# Shaping a minibinder against the Spo0A C-terminal domain

The target was the C-terminal domain of sporulation initiation factor Spo0A from Ruminococcus.

Target sequence: MNNVVAIIVKTLLNLGIAPNTKGYHYLRDVIFMCVTSNEHITNFSKTLYAKLADKYQTSECSIERAVRHAIKSGWYRHNEELAEKIFMNTLQSTNDIPTNSVFISTVSEWIRINCADLL

Starting binder sequence: NLYYSEENVLLYMEEMAKEKDNPNVKKVFKATEKGLKKLAKKSTDPEFLIRFFTYMSILETAVGDEKEAEESKKKALEAAKSIQ

Computed backbone of the complex, before any changes:
């Protein structure tokens, strides 16, 4: 369990996500739920954002905006090699900032595949 | 109902410290150092402050900020004394 969290945190760090943003904490939680769950994550069900909204006592809209901000503000400092490995099949170029759903689903699936022996 | 936890911040800093010599990690640290220090000013938990400023000193040393690293060491020691 701690190994999964460390892998998520390391991945977010190397994708440029700043720890002093609301979005970092939301991303860490939602990716953890996706990686440790059998749920399909490609559509970002109301369930995932609703769970975060309940946990943090805020709205789903506020969570979505905070996640968008964290991704956009950090994208220019990502590790290029890692970003290419993770997003090669979902973006035309790593100059394109992924949407929230593309970011979360792609990162979660990459962790599942590349860290399966730790899960 | 706080949007962050101090442990989540420490986990992030731990991962940075493990890769302190990685140029990408140094870039992230430099971009986030000021914001991280603002978060620490809000804390009154000396165990958090000890760990926070220990990691901060390691990272400041890694990027060549020796004055800042010494200040962070002093803050970690100050927090450690407040437990005694």

Every structure and binding effect described here was predicted by computation, not measured.

## 1. Candidate Y3F, Y4F, M16Y

Carrying Y3F, Y4F and M16Y, the binder formed a far weaker predicted interaction than the starting design. Its loop residues Y3 and Y4 had rested against target K22 and H25, respectively, and M16 in its first helix against target L13. The replacements removed both loop hydroxyls and exchanged a flexible methionine for a bulky ring. The candidate could not be placed reliably on the target, so the contacts could not show which change was responsible.

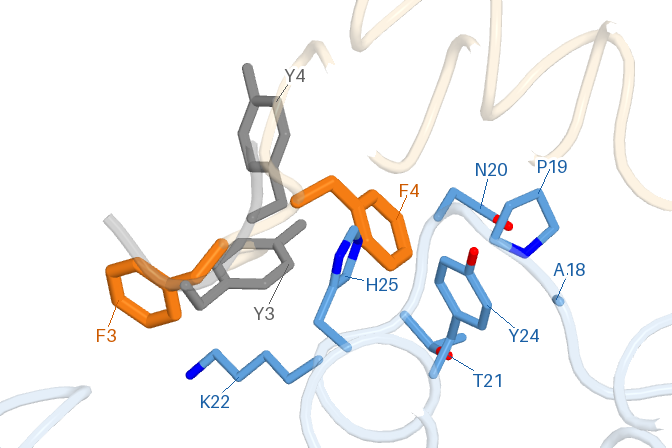
Binder Y3F and Y4F, overlaid on the earlier pose near target K22, Y24 and H25, with old side chains gray, new ones orange and target residues blue. The close-ups each come from a single predicted structure, whose polar contacts are dashed; the description keeps to bonds found in a majority of the models.

## 2. Candidate M16E

Checked in silico, M16E looked like a large downgrade. Binder M16 had made a hydrophobic contact with target L13, and with glutamate there no dependable pose emerged. A charged group beside a leucine probably paid the cost of shedding water without gaining a polar partner.

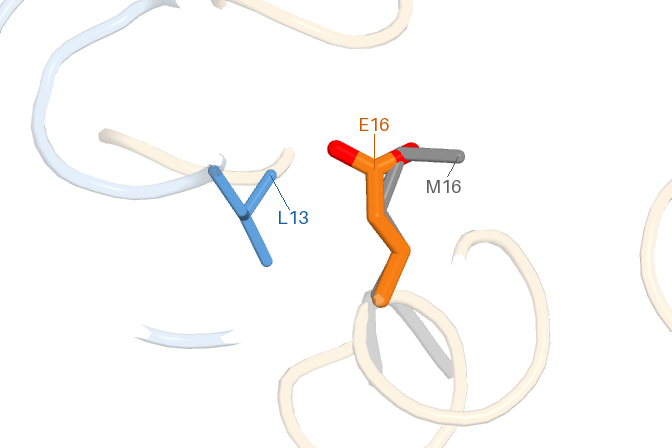
Binder M16E, overlaid on the earlier pose beside target L13.

## 3. Candidate Y3F, T32Y

Y3F and T32Y were predicted to make the binder hold the target about as well as before. Binder F3 kept the contact with target K22. In helix 2, binder Y32 retained threonine's contacts with target A18 and P19, reached G16 and R77, and hydrogen-bonded to the G16 backbone. Elsewhere, binder N8 gained a hydrogen bond to target H25, but binder M16 and K27 lost hold of target L13 and R77. Gains and losses may have cancelled, and the starting sequence remained the working design.

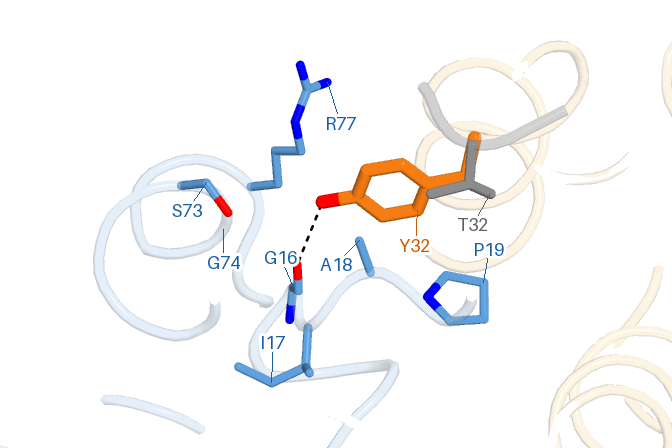
Binder T32Y among target G16, A18, P19 and R77.

## 4. Candidate L11M, E15P

With L11M and E15P, the binder ranked far below the working design in predicted binding. In helix 1, binder L11 had only grazed target V5, V9 and R28, while binder E15 had lain against target V9 and K10. No trustworthy complex was obtained. Proline lacks the backbone NH that a helix uses for hydrogen bonding, which made E15P the likelier cause, although it was not tested alone.

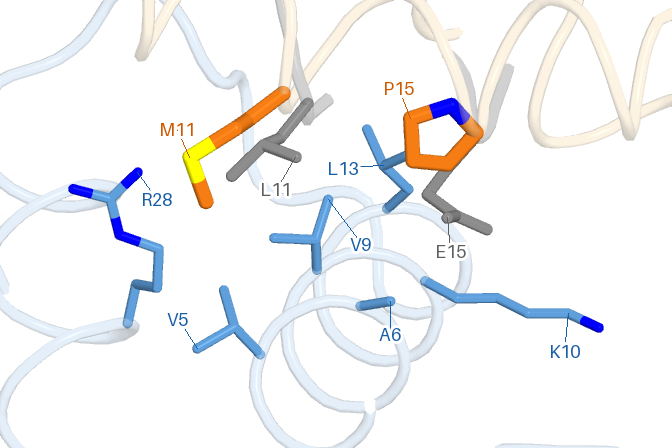
Binder L11M and E15P near target V5, V9, K10 and R28.

## 5. Candidate E19Y

The E19Y candidate's modelled binding underperformed that of the working design. Binder E19, in helix 1, had formed a salt bridge with target K10. Tyrosine still touched that lysine and hydrogen-bonded to it, but carried no charge. This polar part of the target seemed to suit a carboxylate better than a large neutral ring.

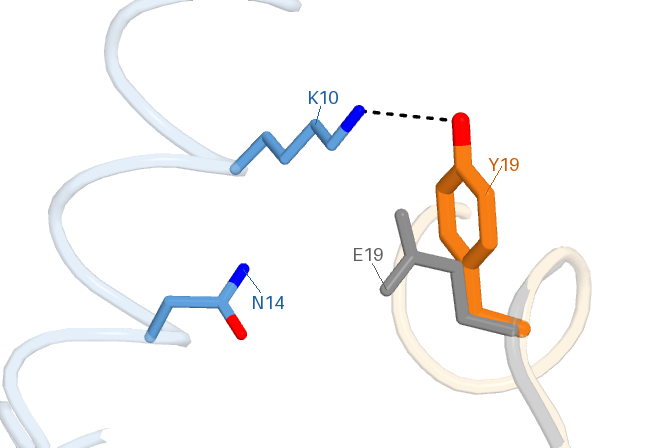
Binder E19Y beside target K10 and N14.

## 6. Candidate L2I, N22R, A31G

Carrying L2I, N22R and A31G, the binder formed a far stronger predicted interaction than the working design. In the binder's loops, L2 had brushed target Y56 whereas I2 had no lasting partner, and R22 lightly touched target N14 and N79 where asparagine had reached only N14. In helix 2, binder G31 gave up alanine's contact with target R77.

Binder E19 traded its salt bridge with target K10 for a hydrogen bond to target N14, binder N24 gained a hydrogen bond to target N79, and binder Y4 left target H25. The new polar contacts may have helped, but no single replacement could be credited. All three were carried into the new working design.

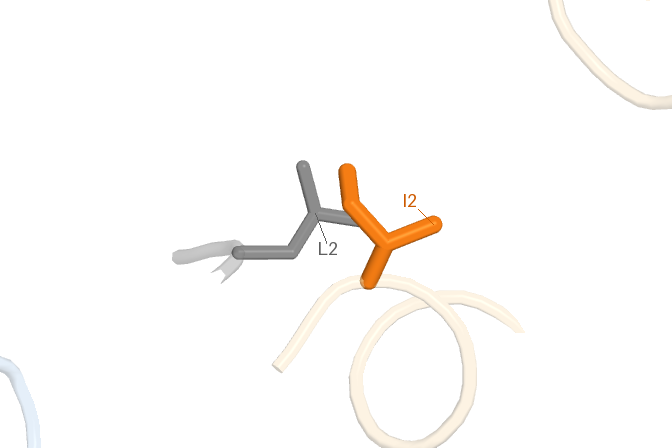
Binder L2I, with the old binder overlaid on the new pose and no target residue near enough to be drawn.

## 7. Candidate E19M

In silico, E19M looked like a large step down. Binder M19 lay against target K10 and L13, but glutamate's hydrogen bond to target N14 was gone. Because this replacement stood alone, it gave good grounds to infer that added nonpolar contact could not stand in for the polar interaction here.

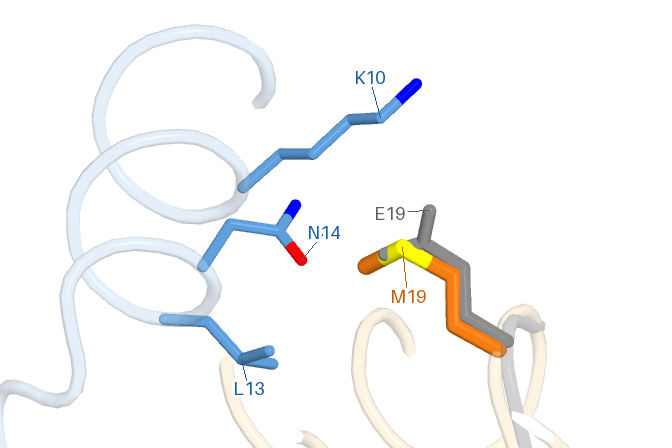
Binder E19M with target K10, L13 and N14.

## 8. Candidate T32V, L36Y

T32V and L36Y, both in helix 2, made predicted binding much worse. Binder T32 had touched target A18 and P19, while valine touched P19 and N20. Binder L36 had sat against target P19, which the larger tyrosine only skimmed. In helix 1, binder N8 lost its backbone hydrogen bond with target Y24 and its packing against target R28, and binder Y12 lost its packing against target I17. Binder Y3 gained a hydrogen bond to target Y26 and binder E19 regained its salt bridge with target K10, but these apparently did not offset a poorer overall fit.

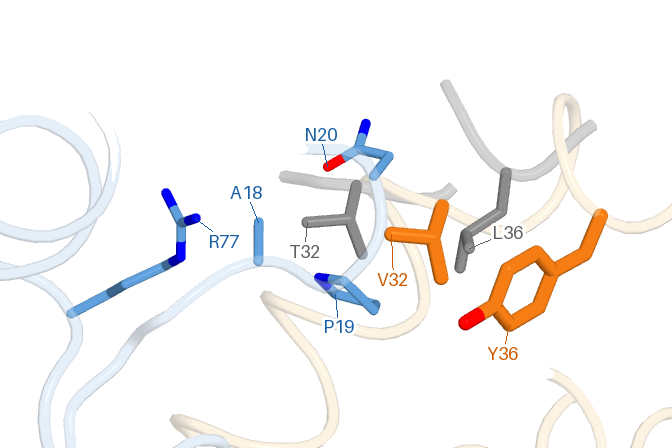
Binder T32V and L36Y near target A18, P19 and N20.

## 9. Candidate K27M, T32V

With K27M and T32V, the binder was expected to rank far below the working design. In helix 2, binder M27 met target R77 just as lysine had, and binder V32 kept threonine's contacts with target A18 and P19. The contacts therefore did not explain the loss. T32V, which exchanges a hydroxyl for a methyl group, was shared with candidate 8, making it a suspect without proving the case.

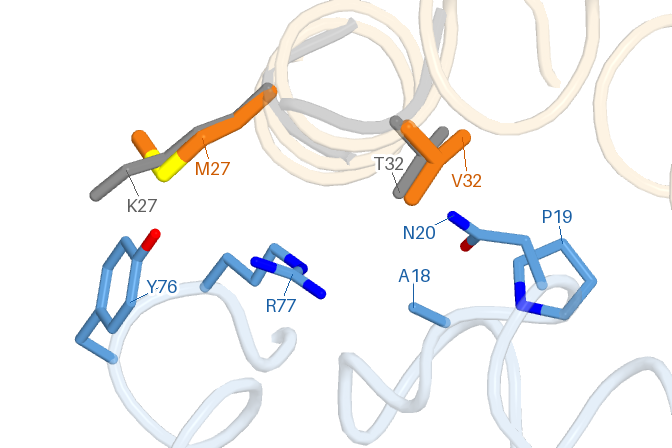
Binder T32V and K27M near target A18, P19 and R77.

## 10. Candidate E19L, R22L

The computed binding of the E19L and R22L candidate fell far short of the working design's. Binder L19 leaned on target K10 in place of the hydrogen bond to target N14. Binder L22 kept a faint contact with target N14 but no longer reached N79. Leucine side chains cannot hydrogen-bond, and the result agreed with E19M in suggesting that this patch favored polar partners.

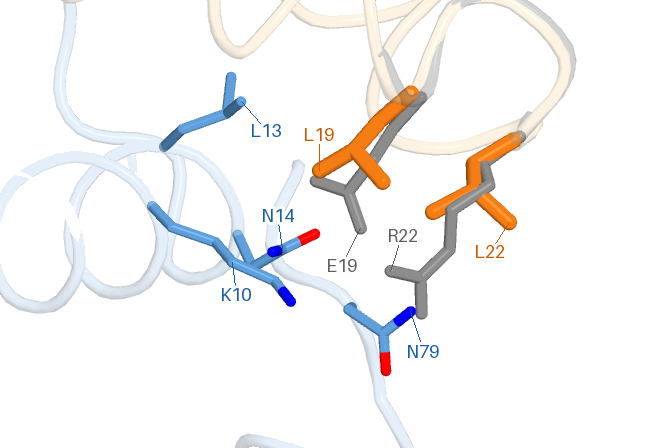
Binder E19L and R22L with target K10, L13, N14 and N79.

## 11. Candidate Y4F, Y12F, R22N

Carrying Y4F, Y12F and R22N, the binder had a far weaker modelled interaction than the working design, and its position on the target became uncertain. Binder Y4 had lacked a steady partner, and binder R22 had only grazed target N14 and N79. Binder Y12, however, had nestled among target V9, L13, I17, P19 and Y24 and hydrogen-bonded to the I17 backbone. Phenylalanine lacks the hydroxyl for that bond, so Y12F was the most plausible cause, though it was not isolated.

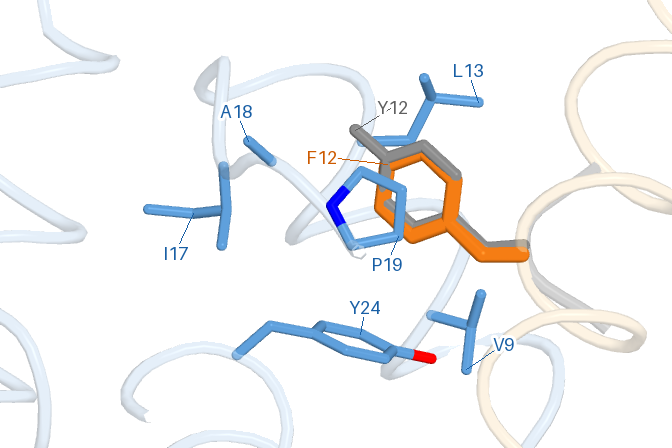
Binder Y12F among target V9, L13, I17, P19 and Y24.

## 12. Candidate T32S, E68D

Checked in silico, T32S with E68D looked like an upgrade. Binder S32 kept the contact with target P19 and gave up A18, while position 68, in binder helix 4, had no lasting target contact before or after. Binder Y4, V28 and L36 gained contacts with target H25, G16 and N20, respectively, although binder N8 lost a hydrogen bond to target R28. A smaller side chain that retained its hydroxyl may have let helix 2 settle against the target loop, but a contribution from D68 could not be excluded. Both replacements joined the working design.

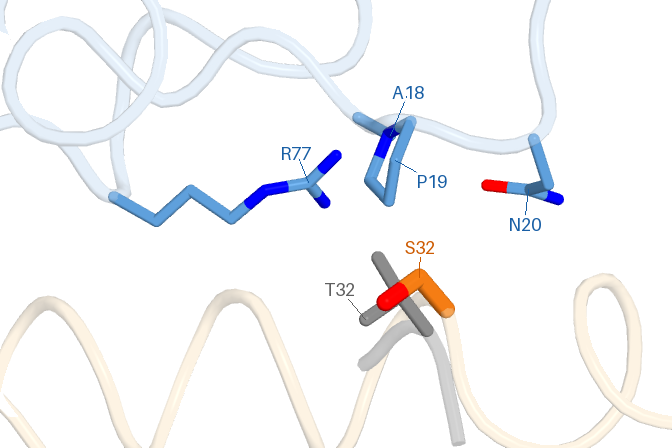
Binder T32S near target A18, P19, N20 and R77.

## 13. Candidate Y3F, N8K

Y3F and N8K were predicted to make the binder hold the target far less well. Binder Y3 had touched target K22 and Y26, while binder N8 had made a backbone hydrogen bond with target Y24 and lain against target R28. The candidate found no reliable pose. Since Y3F had appeared tolerable in candidate 3, suspicion fell on N8K, which put a longer, positive side chain beside the target's arginine.

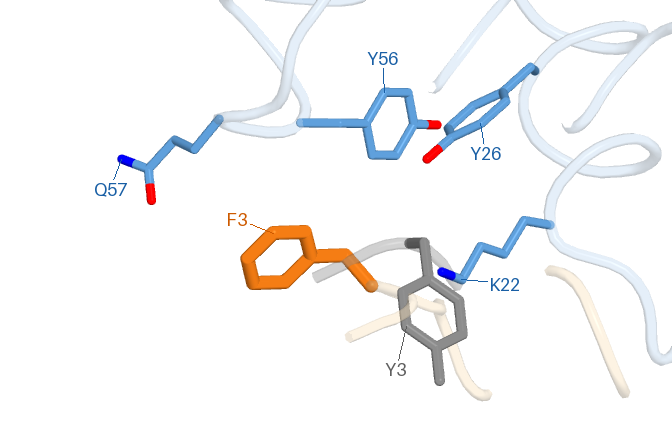
Binder Y3F, overlaid on the earlier pose near target K22, Y26, Y56 and Q57.

## 14. Candidate G31A

With G31A, the binder ranked above the working design in predicted binding. Glycine had made no lasting contact, whereas the restored methyl group met target R77. Alanine also favors a helix more than glycine does, so both effects may have helped. Binder Y3 gained a backbone hydrogen bond with target H25, while binder N8 lost its own with target Y24.

The reversal was kept in the working design. It suggested that candidate 6 had owed its gain to L2I, N22R or both: a successful set of replacements can contain an unhelpful member.

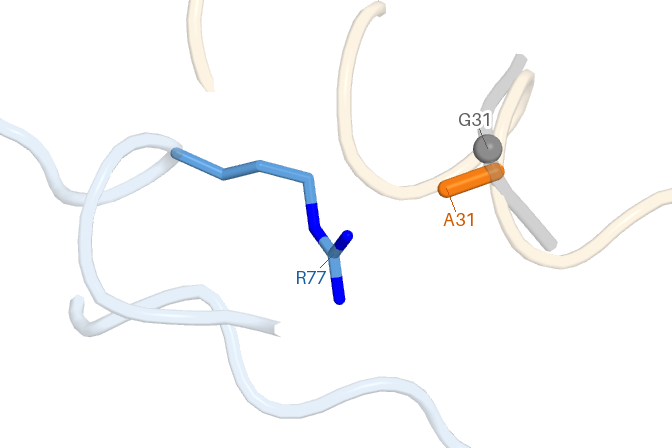
Binder G31A beside target R77.

## 15. Candidate V25F, L36I

The V25F and L36I candidate greatly underperformed the working design in modelled binding. In helix 2, binder V25 had touched target L13, but the bulkier phenylalanine found no steady contact. Binder L36 had rested on target P19, whereas isoleucine only brushed P19 and N20. Binder E19, R22 and N24 all lost hydrogen bonds to target N14. Although binder E19 paired with target K10 again, binder R22 now lay near that like charge. The altered hydrophobic shapes seemed to have upset the neighboring polar network.

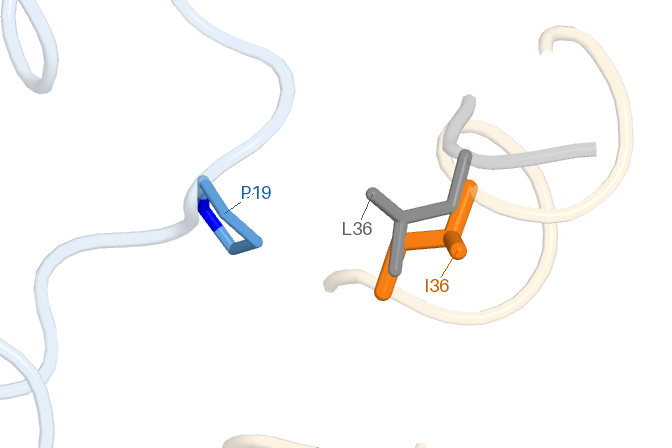
Binder L36I beside target P19.

## 16. Candidate Y4F, V28E, L36S

Carrying Y4F, V28E and L36S, the binder formed a far weaker predicted interaction than the working design, with no convincing placement on the target. Binder Y4 had touched target H25, binder V28 had fitted among target L13, G16 and R77, and binder L36 had met target P19. Glutamate probably brought a charge too near target L13, as with M16E, and serine offered little surface to the proline. Their separate effects remained unknown.

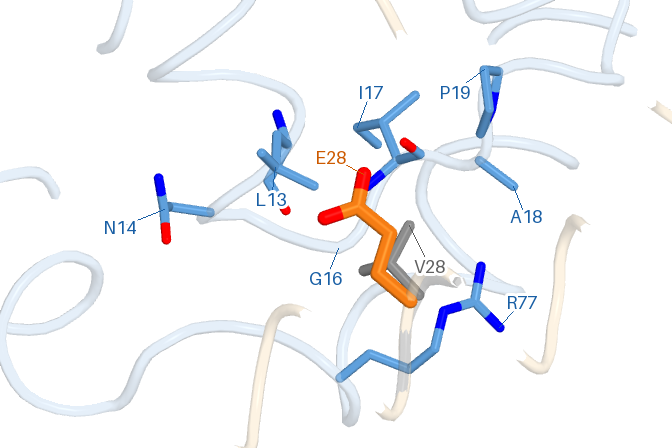
Binder V28E, overlaid on the earlier pose near target L13, G16 and R77.

## What the target favored in a binder

The best design was candidate 14, which carried L2I, N22R, T32S and E68D. It was predicted to bind far better than the starting design, and its interface was modelled with confidence.

Final binder sequence: NIYYSEENVLLYMEEMAKEKDRPNVKKVFKASEKGLKKLAKKSTDPEFLIRFFTYMSILETAVGDEKDAEESKKKALEAAKSIQ

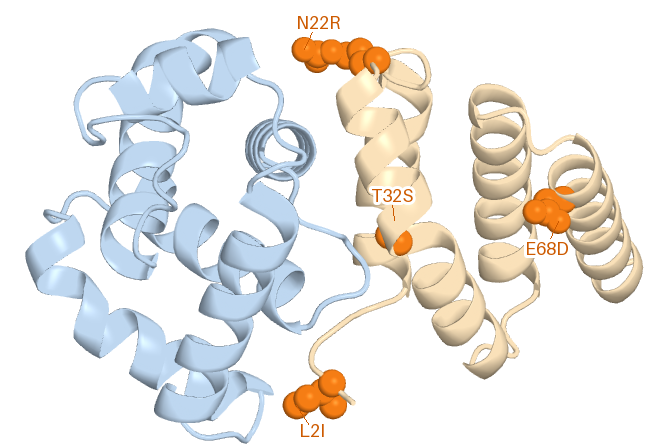
The whole final complex, with the target pale blue, the binder pale orange and the side chains that differ from the start as orange spheres.

The predictions favored a hydrophobic center over target V9, L13 and P19. There, binder Y12 supplied both a ring and a hydrogen bond to the target I17 backbone, supported by a flexible methionine at binder position 16, compact valines at 25 and 28, and leucine at 36. Small side chains did best in the middle of helix 2, with binder A31 against target R77 and binder S32 against target P19, although tyrosine at 32 appeared tolerable.

Around that center, the predictions favored polar partners for target N14, namely binder E19, R22 and N24, with the clearest evidence for glutamate at 19. The best design also kept binder I2, Y3 and Y4 against the patch formed by target K22, H25, Y56 and Q57, and neutral binder N8 beside target R28.

Single replacements argued against a negative charge at binder position 16, methionine or tyrosine at 19, and glycine at 31. Less certainly, because they came with other changes, the predictions also disfavored lysine at 8, phenylalanine at 12 or 25, proline at 15, glutamate at 28, valine at 32, and giving up leucine at 36.